The target is a PepSY domain-containing protein from Hyphomicrobium, possibly a single domain of it. The site considered here comprises a helix, its flanking loops and a nearby loop leading into a strand.

Target sequence: MLNALTSGVPDAQAQAPVQVASSDEEMPAEIIAVQIRKQGYECINPKSAKRDPKASEADLPVWILTCENATYRVRLVGDMADHVEKL

Starting antibody Fv: VH: EVQLVQSGAEVKKPGESLKISCKGSGYDVTKYFIGWVRQMPGKGLEWMGMIYFNSGYTYYSEKFKVQVTISADKSISTAYLQWSSLKASDTAMYYCARLVVVLTEYFDYWGQGTLVTVSS VL: DIVMTQTPLSLSVTPGQPASISCRSSQSLLAKNGVTSLHWYLQKPGQSPQLLIYEGSKRFSGVPDRFSGSGSGTDFTLKISRVEAEDVGVYYCMQDKNLPDTFGQGTKVEIK

Predicted structure:
């Protein structure tokens, strides 16, 4: 997996800095993937993370993390994965 | 070869604005975070925050959350650290560094630093 | 925030002798997957920091094998088996178990 961390193609888009996501509503799939890997779950090439408003509580957001190999429901407490469910 | 090149040293007065830059090359910037680290004169390293080029997602240490703005322009592979109104206490060396985020989060390559001097 | 405490804060070493730097965390840095969220950096005089050891004990590319990292969940050690003149500088540990990532205060290593 070493090459996955060091290769890629530059994006020509100039307006990336305007992203407004709060830590509660938008979190990079890569960060959530690190947290579930710390819990022992495998996530190859995380693709997306979408907040699941039905499962989320005010202070306990739940994310649907899509990896190349699997999809997970992840509850975060702060930035730590409190509960991980492979879907 | 991975390189992070920061903008040059700045001498400013209190109340002025400032935006310093960190340009990455030799790798796909959209797959990494850039972190910012402050080092006050004679002091240690302080983790300030990070930005993910692909989405623009930012995370700030609470100490810096209202004091600086971290941003990026992925079309030119450049991250920024910005103050709207500098204080003398902002005098420091500021480093950017590439943050590897796979199993853990660690800085593998660092910029050369930007010395910011704020004096009245 | 996880507090990282380094000892000693300053160390003066005769060339060719070993050196040992401790880093203690306020919480365990060991993850369930067995990975340690602890990293070591060296800042040589007048230079940017550089990565030495990541994930507790893994040597970064180009780092001499006289550097080794070890430790348990809250107590970590960086060892230099034979200190050379180029090893002078300030050594920092950093944790990433919880955001925000945090550094220790640094350990200055000098040659006497």
């Amino acid at each position: 997996m070493l090459n996955a961390l060091t290769s890629g193609v530059p994006d020509a888009q100039a307006q990336a800095p305007v992203q407004v996501a709060s830590s509660d509503e938008e979190m990079p799939a890569e960060i959530i993937a690190v947290q579930i890997r710390k819990q022992g779950y495998e996530c190859i090439n995380p693709k997306s993370a979408k907040r699941d408003p039905k499962a989320s509580e005010a202070d306990l957001p739940v994310w649907i993390l899509t990896c190349e190999n699997a999809t997970y429901r992840v509850r975060l407490v702060g930035d730590m994965a409190d509960h991980v469910e492979k879907l | 070869e991975v390189q992070l090149v920061q903008s040059g040293a700045e001498v400013k007065k209190p109340g002025e604005s400032l935006k310093i830059s960190c340009k990455g090359s030799g790798y796909d910037v959209t797959k990494y975070f850039i972190g910012w680290v402050r080092q006050m004169p004679g002091k240690g390293l302080e983790w300030m925050g990070m930005i993910y080029f692909n989405s623009g997602y930012t995370y700030y240490s609470e100490k810096f959350k209202v004091q600086v703005t971290i941003s990026a322009d992925k079309s030119i592979s450049t991250a920024y650290l910005q103050w709207s109104s500098l204080k003398a206490s902002d005098t420091a060396m500021y480093y950017c560094a590439r943050l590897v985020v796979v199993l853990t989060e660690y800085f593998d390559y660092w910029g050369q630093g930007t010395l910011v001097t704020v004096s009245s | 925030d996880i507090v990282m405490t380094q000892t000693p804060l300053s160390l003066s070493v005769t060339p060719g002798q070993p050196a040992s730097i401790s880093c203690r965390s306020s919480q365990s840095l060991l993850a369930k997957n067995g990975v340690t969220s602890l990293h070591w950096y060296l800042q040589k005089p007048g230079q940017s920091p550089q990565l030495l050891i990541y994930e507790g004990s893994k040597r970064f590319s180009g780092v001499p094998d006289r550097f080794s990292g070890s430790g348990s969940g809250t107590d970590f050690t960086l060892k230099i088996s034979r200190v050379e003149a180029e090893d002078v500088g300030v050594y920092y540990c950093m944790q990433d178990k919880n955001l925000p990532d945090t550094f220790g205060q640094g350990t200055k290593v000098e040659i006497k």

Binder residues are labelled HC (heavy chain) or LC (light chain) and numbered sequentially along each chain, not by an antibody scheme. Nothing here is measured: all structures and effects on binding are computed. Each step makes one change to the running best, initially the starting design.

In step 1, HC Phe33Arg in CDR-H1 is predicted to make the binder inferior to the running best. Neither version can be placed reliably on the target, so contacts cannot explain the result.

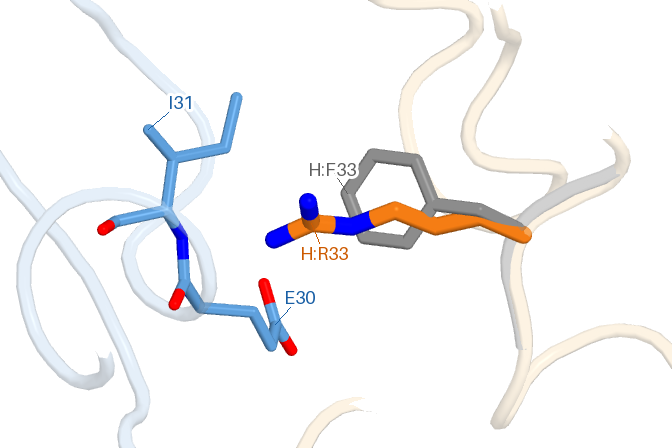
HC Phe33Arg with target Glu30 and Ile31, showing the old side chain in gray, the new one in orange and target residues in blue. Here and below, any dashes link polar atoms that lie close in one sampled model; the text counts only contacts that most of the models share.

If HC Tyr32Arg is made in CDR-H1, as in step 2, binding is expected to be poorer. This again trades an aromatic ring for a positive charge, but the binding geometry remains too uncertain to supply a cause.

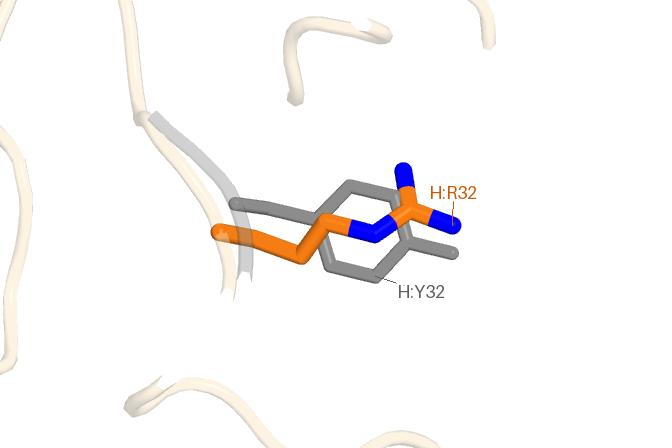
HC Tyr32Arg, with no target residue near enough to draw.

Step 3 gives the CDR-L3 variant LC Asn98Tyr, which is modelled to bind worse. There is no dependable pose in which to judge the larger side chain, and the starting design is retained.

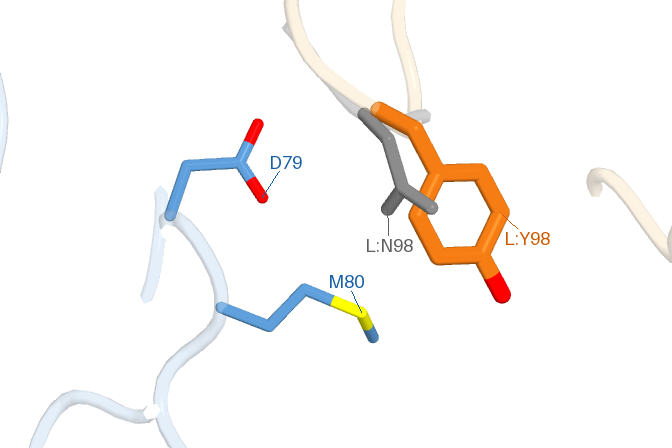
LC Asn98Tyr with target Asp79 and Met80.

In step 4, HC Glu105Tyr in CDR-H3 makes the binder superior to the running best in predicted binding. A credible pose now emerges, with the tyrosine lying against target Val34 and hydrogen bonding to target Gln35. Its ring plausibly covers a nonpolar part of the helix that suits a carboxylate poorly, while still offering a polar group. The change is carried forward.

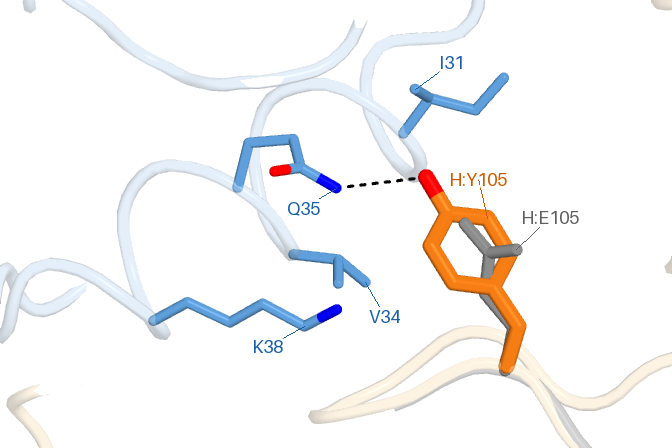
HC Glu105Tyr with target Ile31, Val34, Gln35 and Lys38.

With LC Asn98Lys in step 5, binding is expected to be comparable. The asparagine only grazes target Asp79 and Met80, whereas the lysine rests against Met80 in a different pose. That contact brings no evident net gain, and asparagine stays.

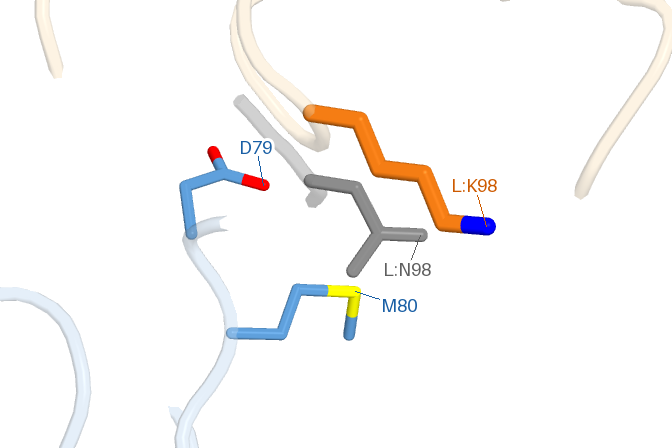
LC Asn98Lys with target Asp79 and Met80.

The step 6 variant, HC Leu103Asp in CDR-H3, is modelled to bind about as well as the running best. Leucine packs against target Arg37; aspartate, in a shifted pose, merely brushes target Val34, Arg37 and Lys38. Attraction to these basic residues may offset the lost packing. The change is not kept.

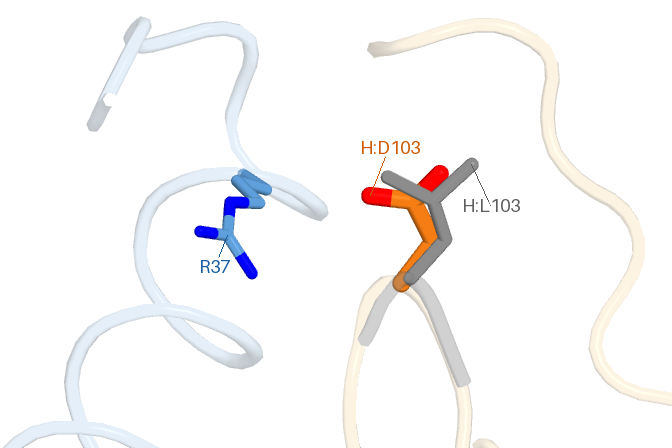
HC Leu103Asp with target Arg37.

In step 7, HC Tyr57Trp in CDR-H2 is predicted to yield a binder superior to the running best. Tyrosine contacts target Met27, Pro28 and Ile31, while tryptophan contacts target Ser22, Met27 and Pro28. The pose adjusts, and HC Tyr105 picks up target Ile31. The broader ring may cover the loop before the helix more fully, although the repositioning could also contribute. Tryptophan is adopted.

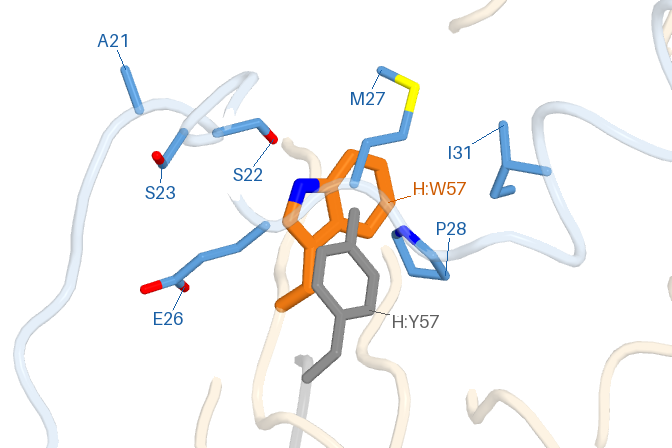
HC Tyr57Trp with target Ala21, Ser22, Ser23, Glu26, Met27, Pro28 and Ile31.

If LC Ser37Asn is made in CDR-L1, as in step 8, binding is expected to be better. Both side chains hydrogen bond to target Lys38, so the contacts alone do not explain the gain. The longer amide may meet the lysine at a more favorable distance or angle. Asparagine joins the running best.

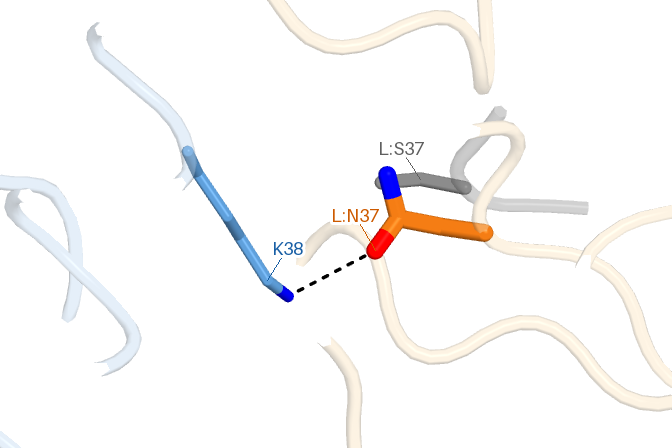
LC Ser37Asn with target Lys38.

Step 9 gives HC Trp57Ala, which is modelled to bind far worse. In the current running best, tryptophan covers target Met27, Pro28 and Ile31; alanine reaches only Pro28. As the pose moves, HC Tyr52 loses target Pro28, while HC Phe33, Met50 and Tyr59 gain contacts with target Glu30, Ile31 and Met27, respectively. These apparently cannot replace the large ring, and tryptophan is retained.

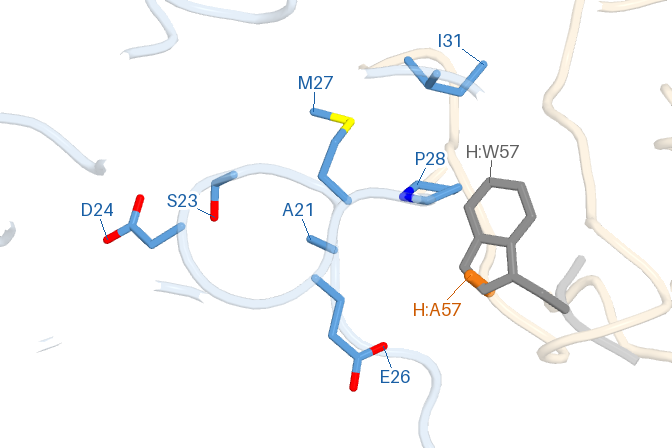
HC Trp57Ala with target residues including Glu26, Met27, Pro28 and Ile31.

In step 10, LC Asn98Gln leaves predicted binding on par with the running best. Asparagine makes marginal contact with target Asp79, and glutamine, after a shift in pose, is similarly marginal against target Asp79 and Met80. Lengthening the amide seems to add little, and the change is dropped.

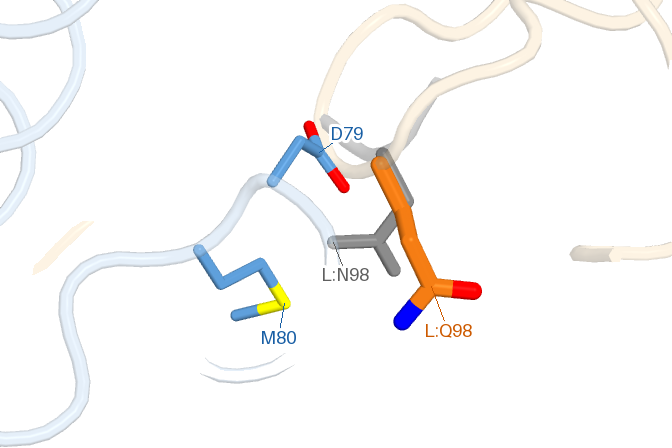
LC Asn98Gln with target Asp79 and Met80.

With the CDR-L2 change LC Gly56Thr in step 11, binding is expected to be poorer. Neither residue contacts the target consistently, so the cause is unclear. The pose does move, perhaps because a branched side chain disturbs a loop shape that glycine allows. Glycine stays.

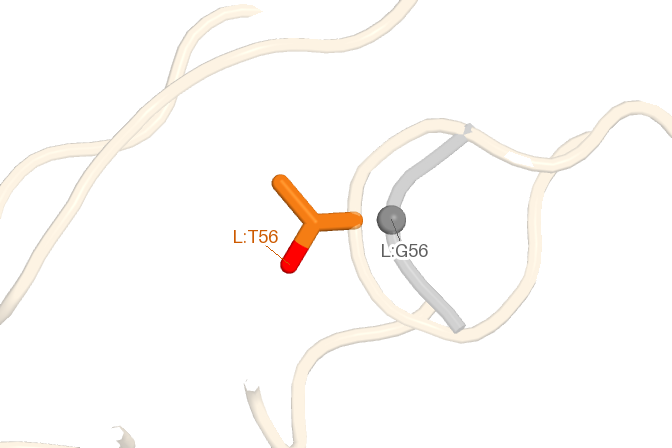
LC Gly56Thr, with no target residue near enough to draw.

The step 12 variant, LC Asp96Gly in CDR-L3, is modelled to bind better. Glycine gives up a salt bridge to target Lys38 but preserves the backbone hydrogen bond to it. Meanwhile, the LC Lys97 backbone gains hydrogen bonds to target Gln35 and Lys38, and HC Tyr105 gains one to target Asp79. Removing the side chain may let the loop settle into a network worth more than the charge pair. The change is carried forward.

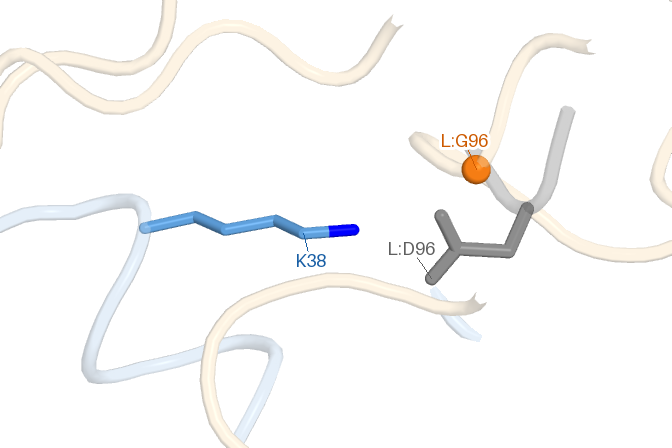
LC Asp96Gly with target Lys38.

In step 13, HC Leu103Tyr is predicted to leave the binder on par with the running best. Both residues lie against target Arg37. Together with the aspartate variant, this suggests a position tolerant of quite different chemistry. Leucine is kept.

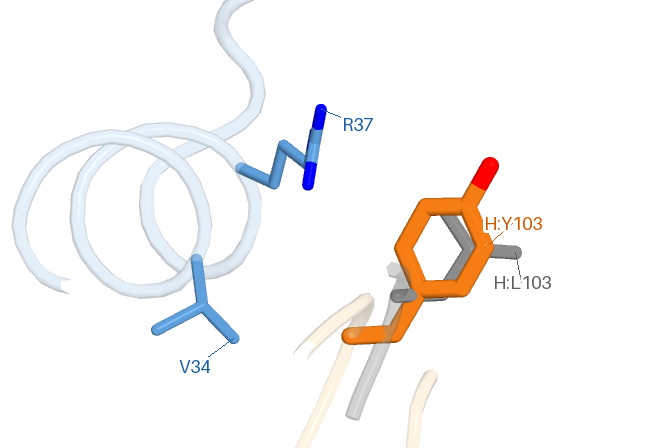
HC Leu103Tyr with target Val34 and Arg37.

If HC Ser55Thr is made in CDR-H2, as in step 14, binding is expected to be comparable. Although the pose shifts, each residue only skims target Pro28, so the added methyl group appears to find little to cover. Serine remains.

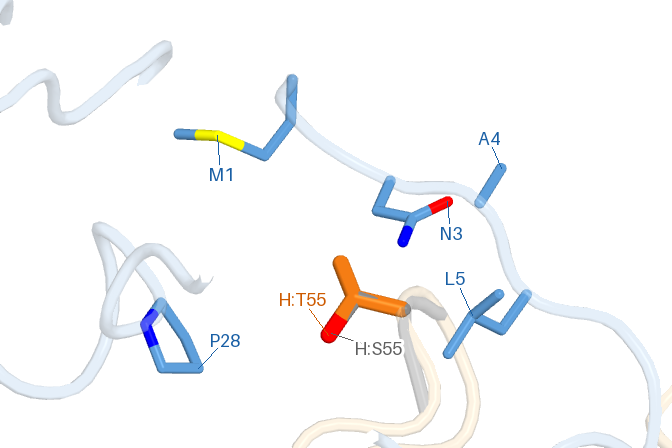
HC Ser55Thr with target Met1, Asn3, Ala4, Leu5 and Pro28.

Step 15 gives the CDR-H3 variant HC Val102Asp, which is modelled to bind about the same. The backbone hydrogen bond to target Arg37 persists, and aspartate adds a salt bridge to that residue. The cost of stripping water from the charges may cancel their attraction. The change is not adopted.

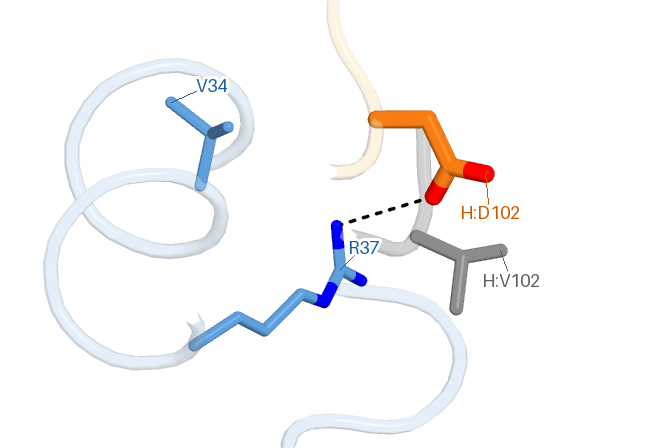
HC Val102Asp with target Val34 and Arg37.

The best design overall is that of step 12, combining HC Tyr57Trp, HC Glu105Tyr, LC Ser37Asn and LC Asp96Gly. It is predicted to bind far better than the starting design, and its interface is modelled with confidence.

Final sequence: VH: EVQLVQSGAEVKKPGESLKISCKGSGYDVTKYFIGWVRQMPGKGLEWMGMIYFNSGWTYYSEKFKVQVTISADKSISTAYLQWSSLKASDTAMYYCARLVVVLTYYFDYWGQGTLVTVSS VL: DIVMTQTPLSLSVTPGQPASISCRSSQSLLAKNGVTNLHWYLQKPGQSPQLLIYEGSKRFSGVPDRFSGSGSGTDFTLKISRVEAEDVGVYYCMQGKNLPDTFGQGTKVEIK

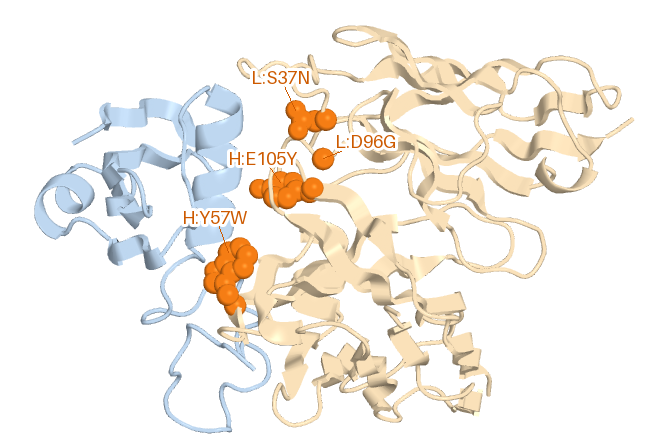
The final complex, with the target in pale blue, the binder in pale orange and side chains that differ from the start as orange spheres.

Taken together, the predictions favor aromatic cover for the nonpolar surface formed by target Met27, Pro28, Ile31 and Val34. At HC 57, tryptophan outperforms tyrosine and far outperforms alanine. At HC 105, tyrosine is preferred to glutamate, combining packing on the helix with hydrogen bonds to target Gln35 and Asp79. HC Phe33, Tyr52 and Val101 complete this cover in the final model, with HC Tyr52 also hydrogen bonding to target Glu30.

Around target Arg37 and Lys38, the predictions favor neutral side chains and backbone hydrogen bonds. Asparagine is preferred at LC 37 and glycine at LC 96, both engaging target Lys38 alongside LC Ala31, Lys32, Asn33 and Lys97. The HC Val102 backbone holds target Arg37, while LC Asn98 and Leu99 meet target Asp79. Charge pairing alone is a poor guide here, since adding a salt bridge at HC 102 is neutral and the change that removes one at LC 96 improves predicted binding.

The substitutions tried at HC 55 and HC 103 make little difference, as do lysine and glutamine at LC 98. The predictions argue most strongly against losing the ring at HC 57, and also against threonine at LC 56. Arginine at HC 32 or HC 33 and tyrosine at LC 98 are disfavored too, although these are assessed only in the starting design, whose pose is uncertain.